Substitutions in a minibinder against a Kingella kingae serine hydrolase

The target was a serine hydrolase from Kingella kingae.

Target sequence: MWNDDDLTLLLLHDNNAPEAWVDAWTRGYPLVQRVGVSAMQSVNERLTAVQAAFATIASQNVVAVAHGMGANALLSWHYVESWTMHKRLRAAILLAPQKAACTSNELRVRFQCPTAVCAGCLDDSDWLSQQAPLWQARFFALSDAVNQQRQRDWQWGMQLMQEMVLR

Starting binder: MSLKALNPEKAEKARKILEELVRILKENGVSERNVKSRRFWFESIIEGKLSEVNVSVGFRALRRGFIYRKNPEFKRLLLEFERLLN

Backbone model:
Amino acid sequence: MWNDDDLTLLLLHDNNAPEAWVDAWTRGYPLVQRVGVSAMQSVNERLTAVQAAFATIASQNVVAVAHGMGANALLSWHYVESWTMHKRLRAAILLAPQKAACTSNELRVRFQCPTAVCAGCLDDSDWLSQQAPLWQARFFALSDAVNQQRQRDWQWGMQLMQEMVLR
Amino acid sequence: MSLKALNPEKAEKARKILEELVRILKENGVSERNVKSRRFWFESIIEGKLSEVNVSVGFRALRRGFIYRKNPEFKRLLLEFERLLN
């Protein structure tokens, strides 16, 4: 009961585009909930997975860090959920949301919390730079050096999360 | 860059502190799943698997939590654990 204000890290990762930092962050933060989703799932299947994760998380304070189709899943979740569920989301980081898979509903999301959209040079960066403000998010173009960290531990992203929610 | 694993003497002390931290978490109603997540993080520190950034972020997250703020024994033990990392 009284641990419901602990800040939980929700890692939404893409089963079809695995990246090493996901395992590193699972080890590197003291309260992690992981959810893997796939482009082979329907929109509703990915949405249900995110809803189930929020139902399992006891805390009212969630920071979501979502990659690829995981980012698309978080967008779908945000679109359908009520204000009371949105309040639980204290911050979001969207790493490389997938342009081709975005639904019209996902494009219309307006985040109510500090939100970052991150993209390396191969991640539809031009489109995301234009789309991020429409989501009410800040766009971050990842340098090659920072982008390479995704193959290890993506420490830049961990520092960004700290600045957004743990100052 | 990962911090070094604790030497055996410090690792033994750290594990004793960890068991006390786990006891307090359980006494305060933290679920077994959430206790395991925190234990995994502390074990990863002892084994030298975490970077300086991970350790700093994790301690900041724990210091914001309810148990740290309301339980002086938990606070003292967490600070004692952190001192072993020097």

All structures and binding effects here were computed rather than measured.

With L50E+S51N, the binder was predicted to grip the target far worse than the starting design, which remained the incumbent. Binder Leu50 had rested on target Arg27 and Gly28, and binder Ser51, in the same loop, had hydrogen-bonded to target Gln155. The mutant could not be placed reliably. Losing the nonpolar side chain at 50 may have been costly, though either substitution could have been responsible.

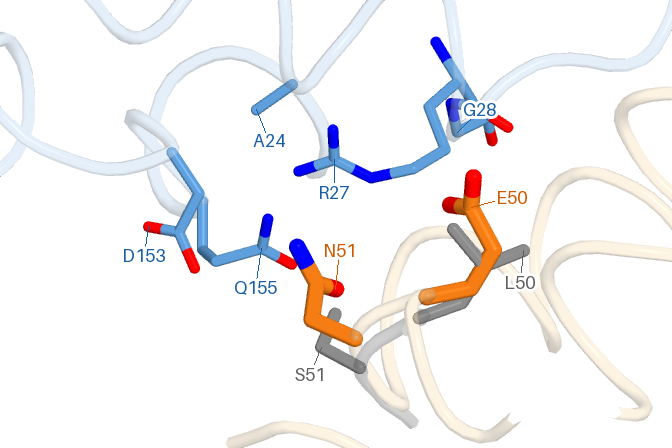
L50E+S51N laid onto the earlier design's pose near target Arg27, Gly28 and Gln155, with old side chains gray, new ones orange and target residues blue. Only one of the repeated predictions is pictured each time, with dashes for its possible hydrogen bonds; the discussion ignores those that don't recur across predictions.

Calculations indicated that F40E+N54D strongly disfavored complex formation. Binder Phe40, in helix 2, had covered target Thr26 and Arg27, while Asn54, in helix 3, had lain against target Gly28. No dependable binding mode emerged, perhaps because burying carboxylates strips them of water.

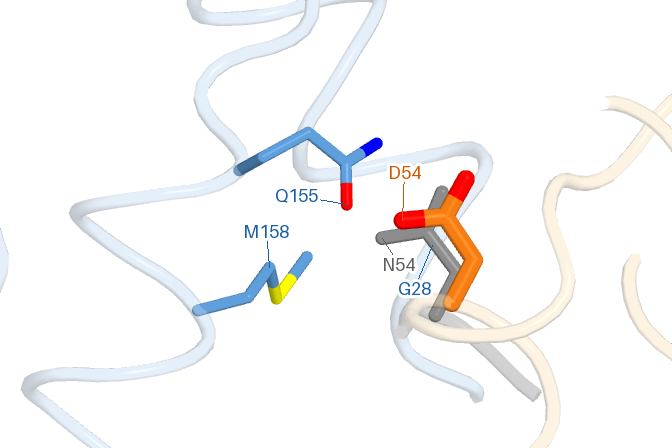
N54D with target Gly28, Gln155 and Met158.

The V53I+R60K change seemed to help predicted binding, and this mutant became the incumbent. In binder helix 3, Val53 had touched target Gln155, Met158 and Gln159, whereas Ile53 touched only Met158. Lys60 kept the arginine's hydrogen bond to target Gln162. Isoleucine may have suited the nonpolar methionine, but the contacts did not explain the gain.

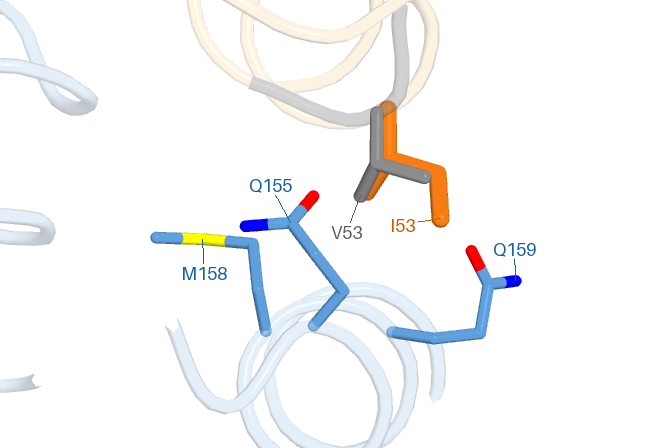
V53I with target Gln155, Met158 and Gln159.

With K60A+R64T+R69Y, the modelled grip was far worse than the incumbent's, and no trustworthy pose was found. The substitutions removed the binder side chains behind Lys60's hydrogen bond to target Gln162, Arg64's hydrogen bond to the target Val165 backbone and Arg69's salt bridge with target Asp5. The short replacements at 60 and 64 probably could not reach those partners.

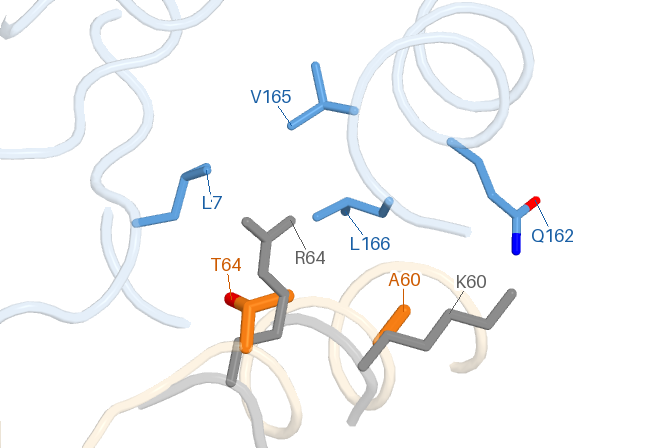
R64T and K60A with target Gln162, Val165 and Leu166.

L50Y+L62A was computed to weigh heavily against complex formation. The binder's two leucines had lain against the target, Leu50 on Arg27 and Gly28 and Leu62 on Pro30, and the mutant's placement was uncertain. Tyrosine may have fitted poorly, or alanine may have left the proline uncovered.

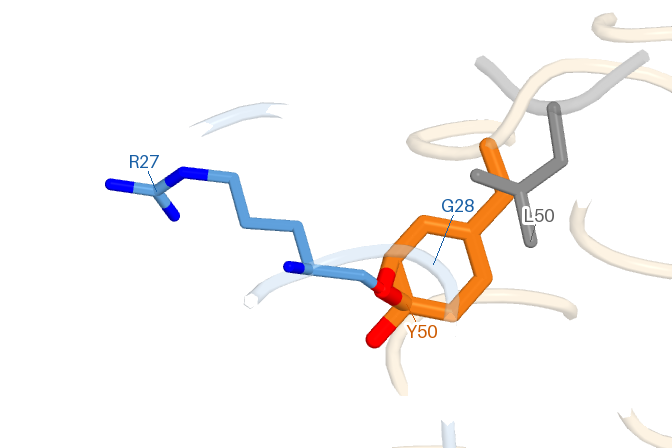
L50Y with target Arg27 and Gly28.

The R33L+K49E change appeared to hurt predicted binding badly. Binder Arg33 had grazed target Gln33 and Thr56, and leucine made no lasting contact. Binder Lys49 had leaned on target Arg27, which glutamate scarcely reached despite its opposite charge. Binder Ile53 also lost target Met158, suggesting a wider shift, although contacts were gained farther along helix 3.

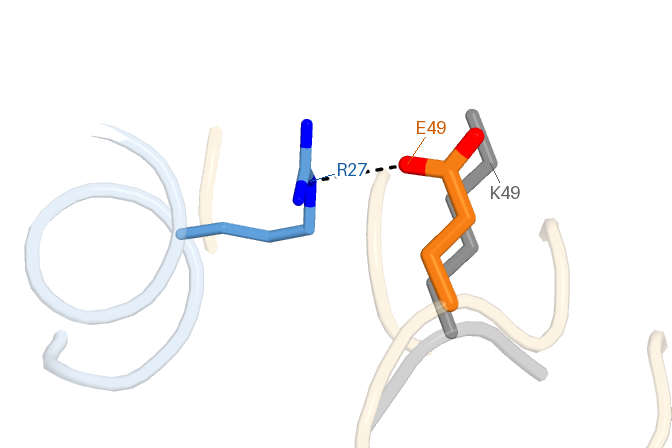
K49E with target Arg27.

With N54E+F66A, the binder was expected to hold the target far less well. Binder Glu54 still lay on target Gly28, possibly an awkward place for a charge. In helix 4, Phe66 had touched target Trp2 and Asn3 and made backbone hydrogen bonds to Asp5 and Asp6. Ala66 kept only the Trp2 contact, so a large side chain may have helped seat this segment.

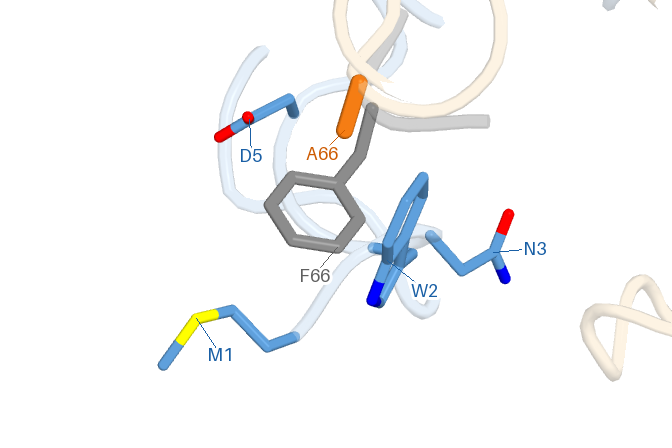
F66A with target Trp2, Asn3 and Asp5.

Calculations indicated that S37N+I53V+R64I disfavored the complex. Binder Ser37 had hydrogen-bonded to the backbone of target Pro30 and Val32, which asparagine only brushed. Binder Ile64 stayed on target Leu166 but could not replace the arginine's bond to Val165, and the restored Val53 touched target Gln155 and Met158. Binder Arg38 also lost its backbone bond to target Pro30. The missing hydrogen bonds were a plausible cause.

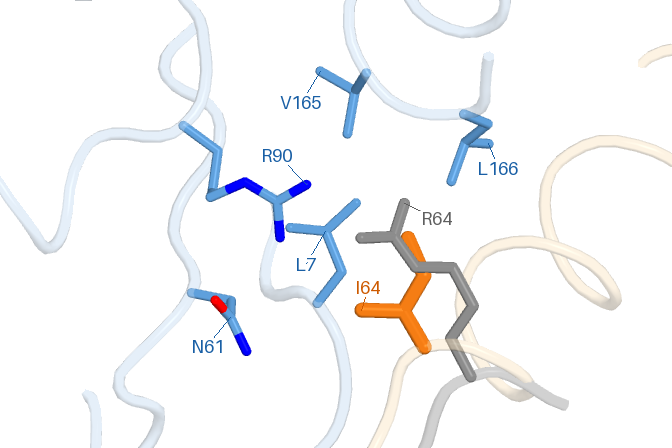
R64I with target Val165 and Leu166.

The N54R+G58T change seemed very harmful in the predictions, which gave no clear binding mode. Binder Asn54 had faced target Gly28, and Gly58 had just skimmed target Pro30. Both replacements were larger and may have kept helix 3 from approaching closely.

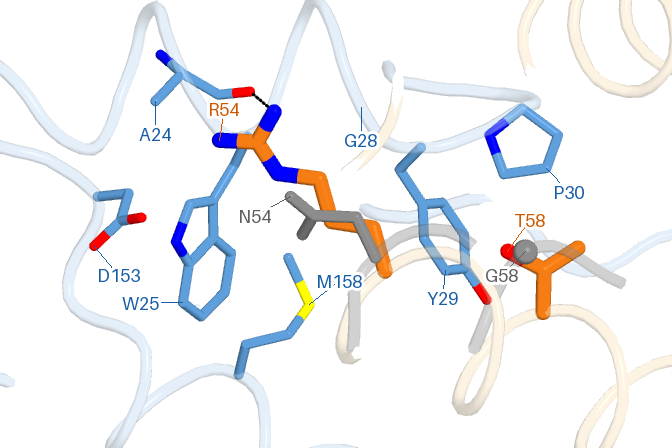
N54R and G58T with target Gly28, Tyr29 and Pro30.

With S44N+S51T, the binder was predicted to grip better, and the mutant became the incumbent. Binder Ser44 had simply touched target Arg27, whereas Asn44 hydrogen-bonded to its backbone. Binder Thr51 kept the serine's bond to target Gln155 and added packing against it, presumably through the extra methyl group. Binder Asn34 also gained a hydrogen bond to target Asp4. Either substitution, or both, could have supplied the benefit.

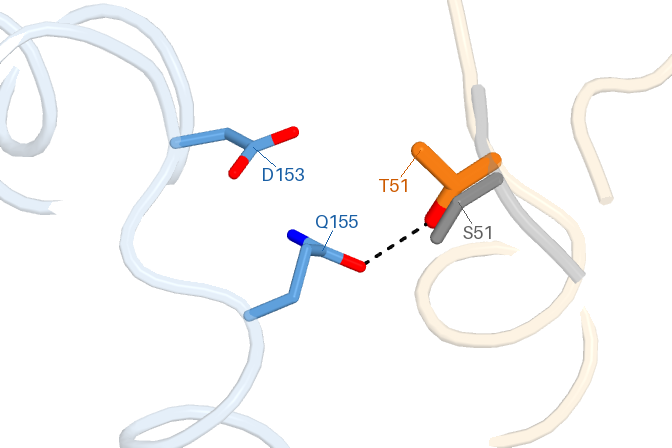
S51T with target Asp153 and Gln155.

R38F+W41Y+R64I strongly disfavored complex formation in the calculations. Binder Arg38 had formed salt bridges with target Asp4 and Asp6 and packed against Pro30 and Leu31; phenylalanine retained only the backbone bond to Pro30. Binder Tyr41 still covered target Gly28, Tyr29 and Pro30 but lacked the tryptophan's hydrogen bond to the Gly28 backbone. Binder Ile64 stayed on target Leu166. Aromatic bulk apparently could not make up for the lost polar pairings.

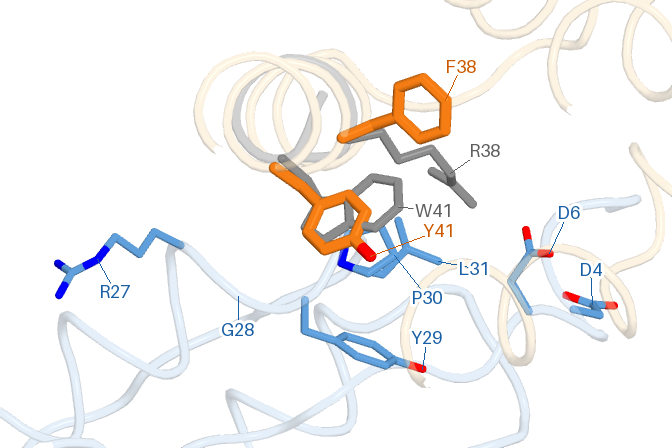
W41Y and R38F with target Asp4, Asp6, Gly28, Tyr29 and Pro30.

The V30N+R33Q+G58E change looked very damaging to predicted binding, leaving the pose unresolved. Binder Val30 had touched target Asp4, and binder Arg33 had by then been hydrogen-bonding to target Gln33. As with threonine earlier, a side chain at binder position 58 may have crowded target Pro30, though neither was tested alone.

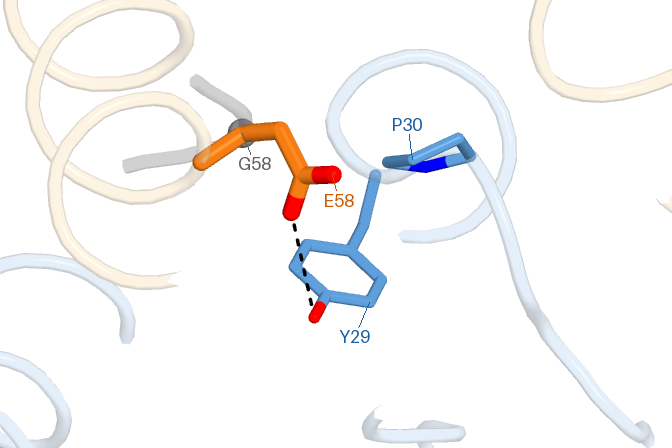
G58E with target Tyr29 and Pro30.

With F40I+F66M, the modelled grip was about the same, and the incumbent was kept. Binder Ile40 gave up the phenylalanine's contact with target Arg27. Binder Met66 stayed on target Trp2 and made a backbone hydrogen bond to Asp5. Neither ring seemed essential, although a loss and a gain could have cancelled.

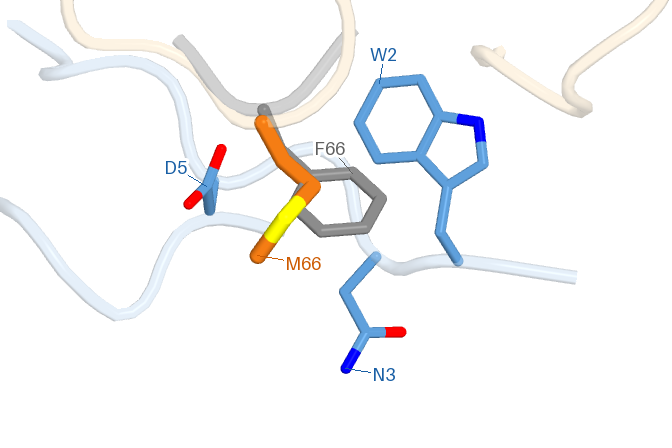
F66M with target Trp2, Asn3 and Asp5.

Calculations set W41E+K60Y firmly against complex formation and yielded no credible pose. Glutamate removed the binder's indole from target Gly28, Tyr29 and Pro30, putting a charge on a largely nonpolar patch. Tyrosine displaced the binder lysine that had bonded to target Gln162. Both losses could have mattered.

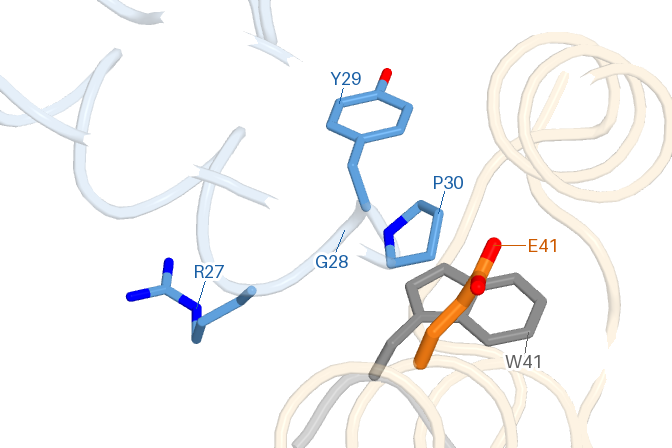
W41E with target Gly28, Tyr29 and Pro30.

The S2F+E19A+R33K change seemed to improve predicted binding and was carried forward as the incumbent. Binder positions 2 and 19 had no persistent target contact before or after, and binder Lys33 kept the arginine's hydrogen bond to target Gln33. The contacts left the gain unexplained; alanine's preference for helices might have steadied helix 1.

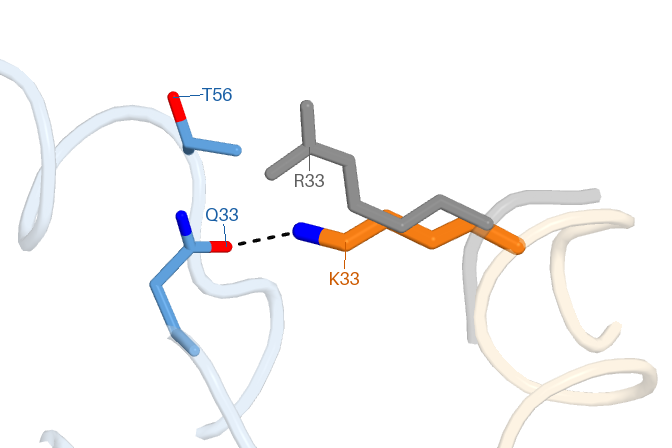
R33K with target Gln33 and Thr56.

With S37V+N44Q+K60L, the binder was predicted to grip far worse. Binder Val37 lacked the hydroxyl that had bonded to the target Pro30 backbone, and the longer Gln44 lost the bond to the target Arg27 backbone. Binder Leu60 touched target Gln162 and Leu166 but gave up the hydrogen bond to Gln162. A regained salt bridge between binder Arg69 and target Asp5 apparently did not compensate.

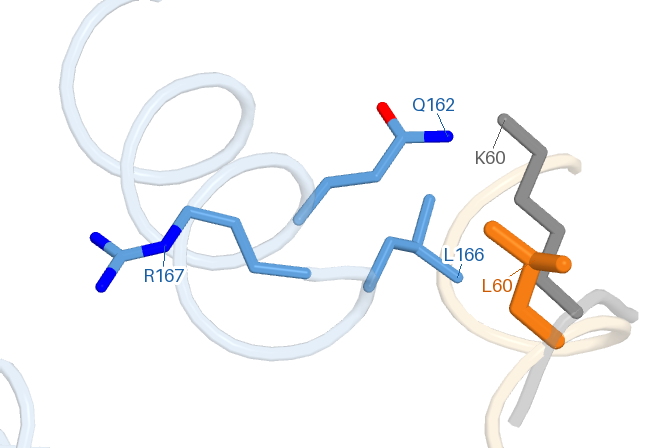
K60L with target Gln162, Leu166 and Arg167.

The best design combined V53I+R60K, S44N+S51T and S2F+E19A+R33K. It was predicted to bind far better than the start, with a confidently modelled interface.

Final binder: MFLKALNPEKAEKARKILAELVRILKENGVSEKNVKSRRFWFENIIEGKLTEINVSVGFKALRRGFIYRKNPEFKRLLLEFERLLN

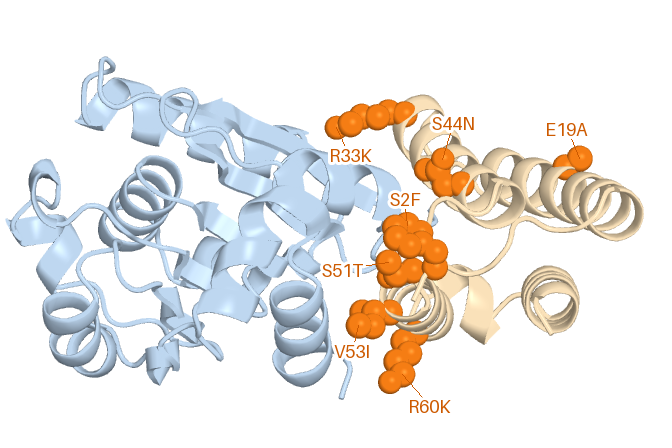
The final complex, with the target pale blue, the binder pale orange and side chains that differ from the start as orange spheres.

The predictions favored a binder that covered the target from Arg27 to Leu31 and hydrogen-bonded to its backbone. On the binder, that meant a small hydroxyl at 37, tryptophan at 41, asparagine at 44 and leucines at 50 and 62, with Arg38 pairing with target Asp4 and Asp6. Along the target helix from Gln155 to Leu166, they favored binder Thr51, nonpolar residues at 53, 57 and 61, and long basic side chains at 60 and 64. Binder position 33 suited a basic hydrogen-bond donor facing target Gln33, and 66 a large nonpolar residue on target Trp2.

The predictions argued against a charge at binder position 41 or 54, any side chain at 58, and trading hydrogen bonds or salt bridges for nonpolar bulk. Every mutant carried several substitutions, so these preferences remained inferences from combinations.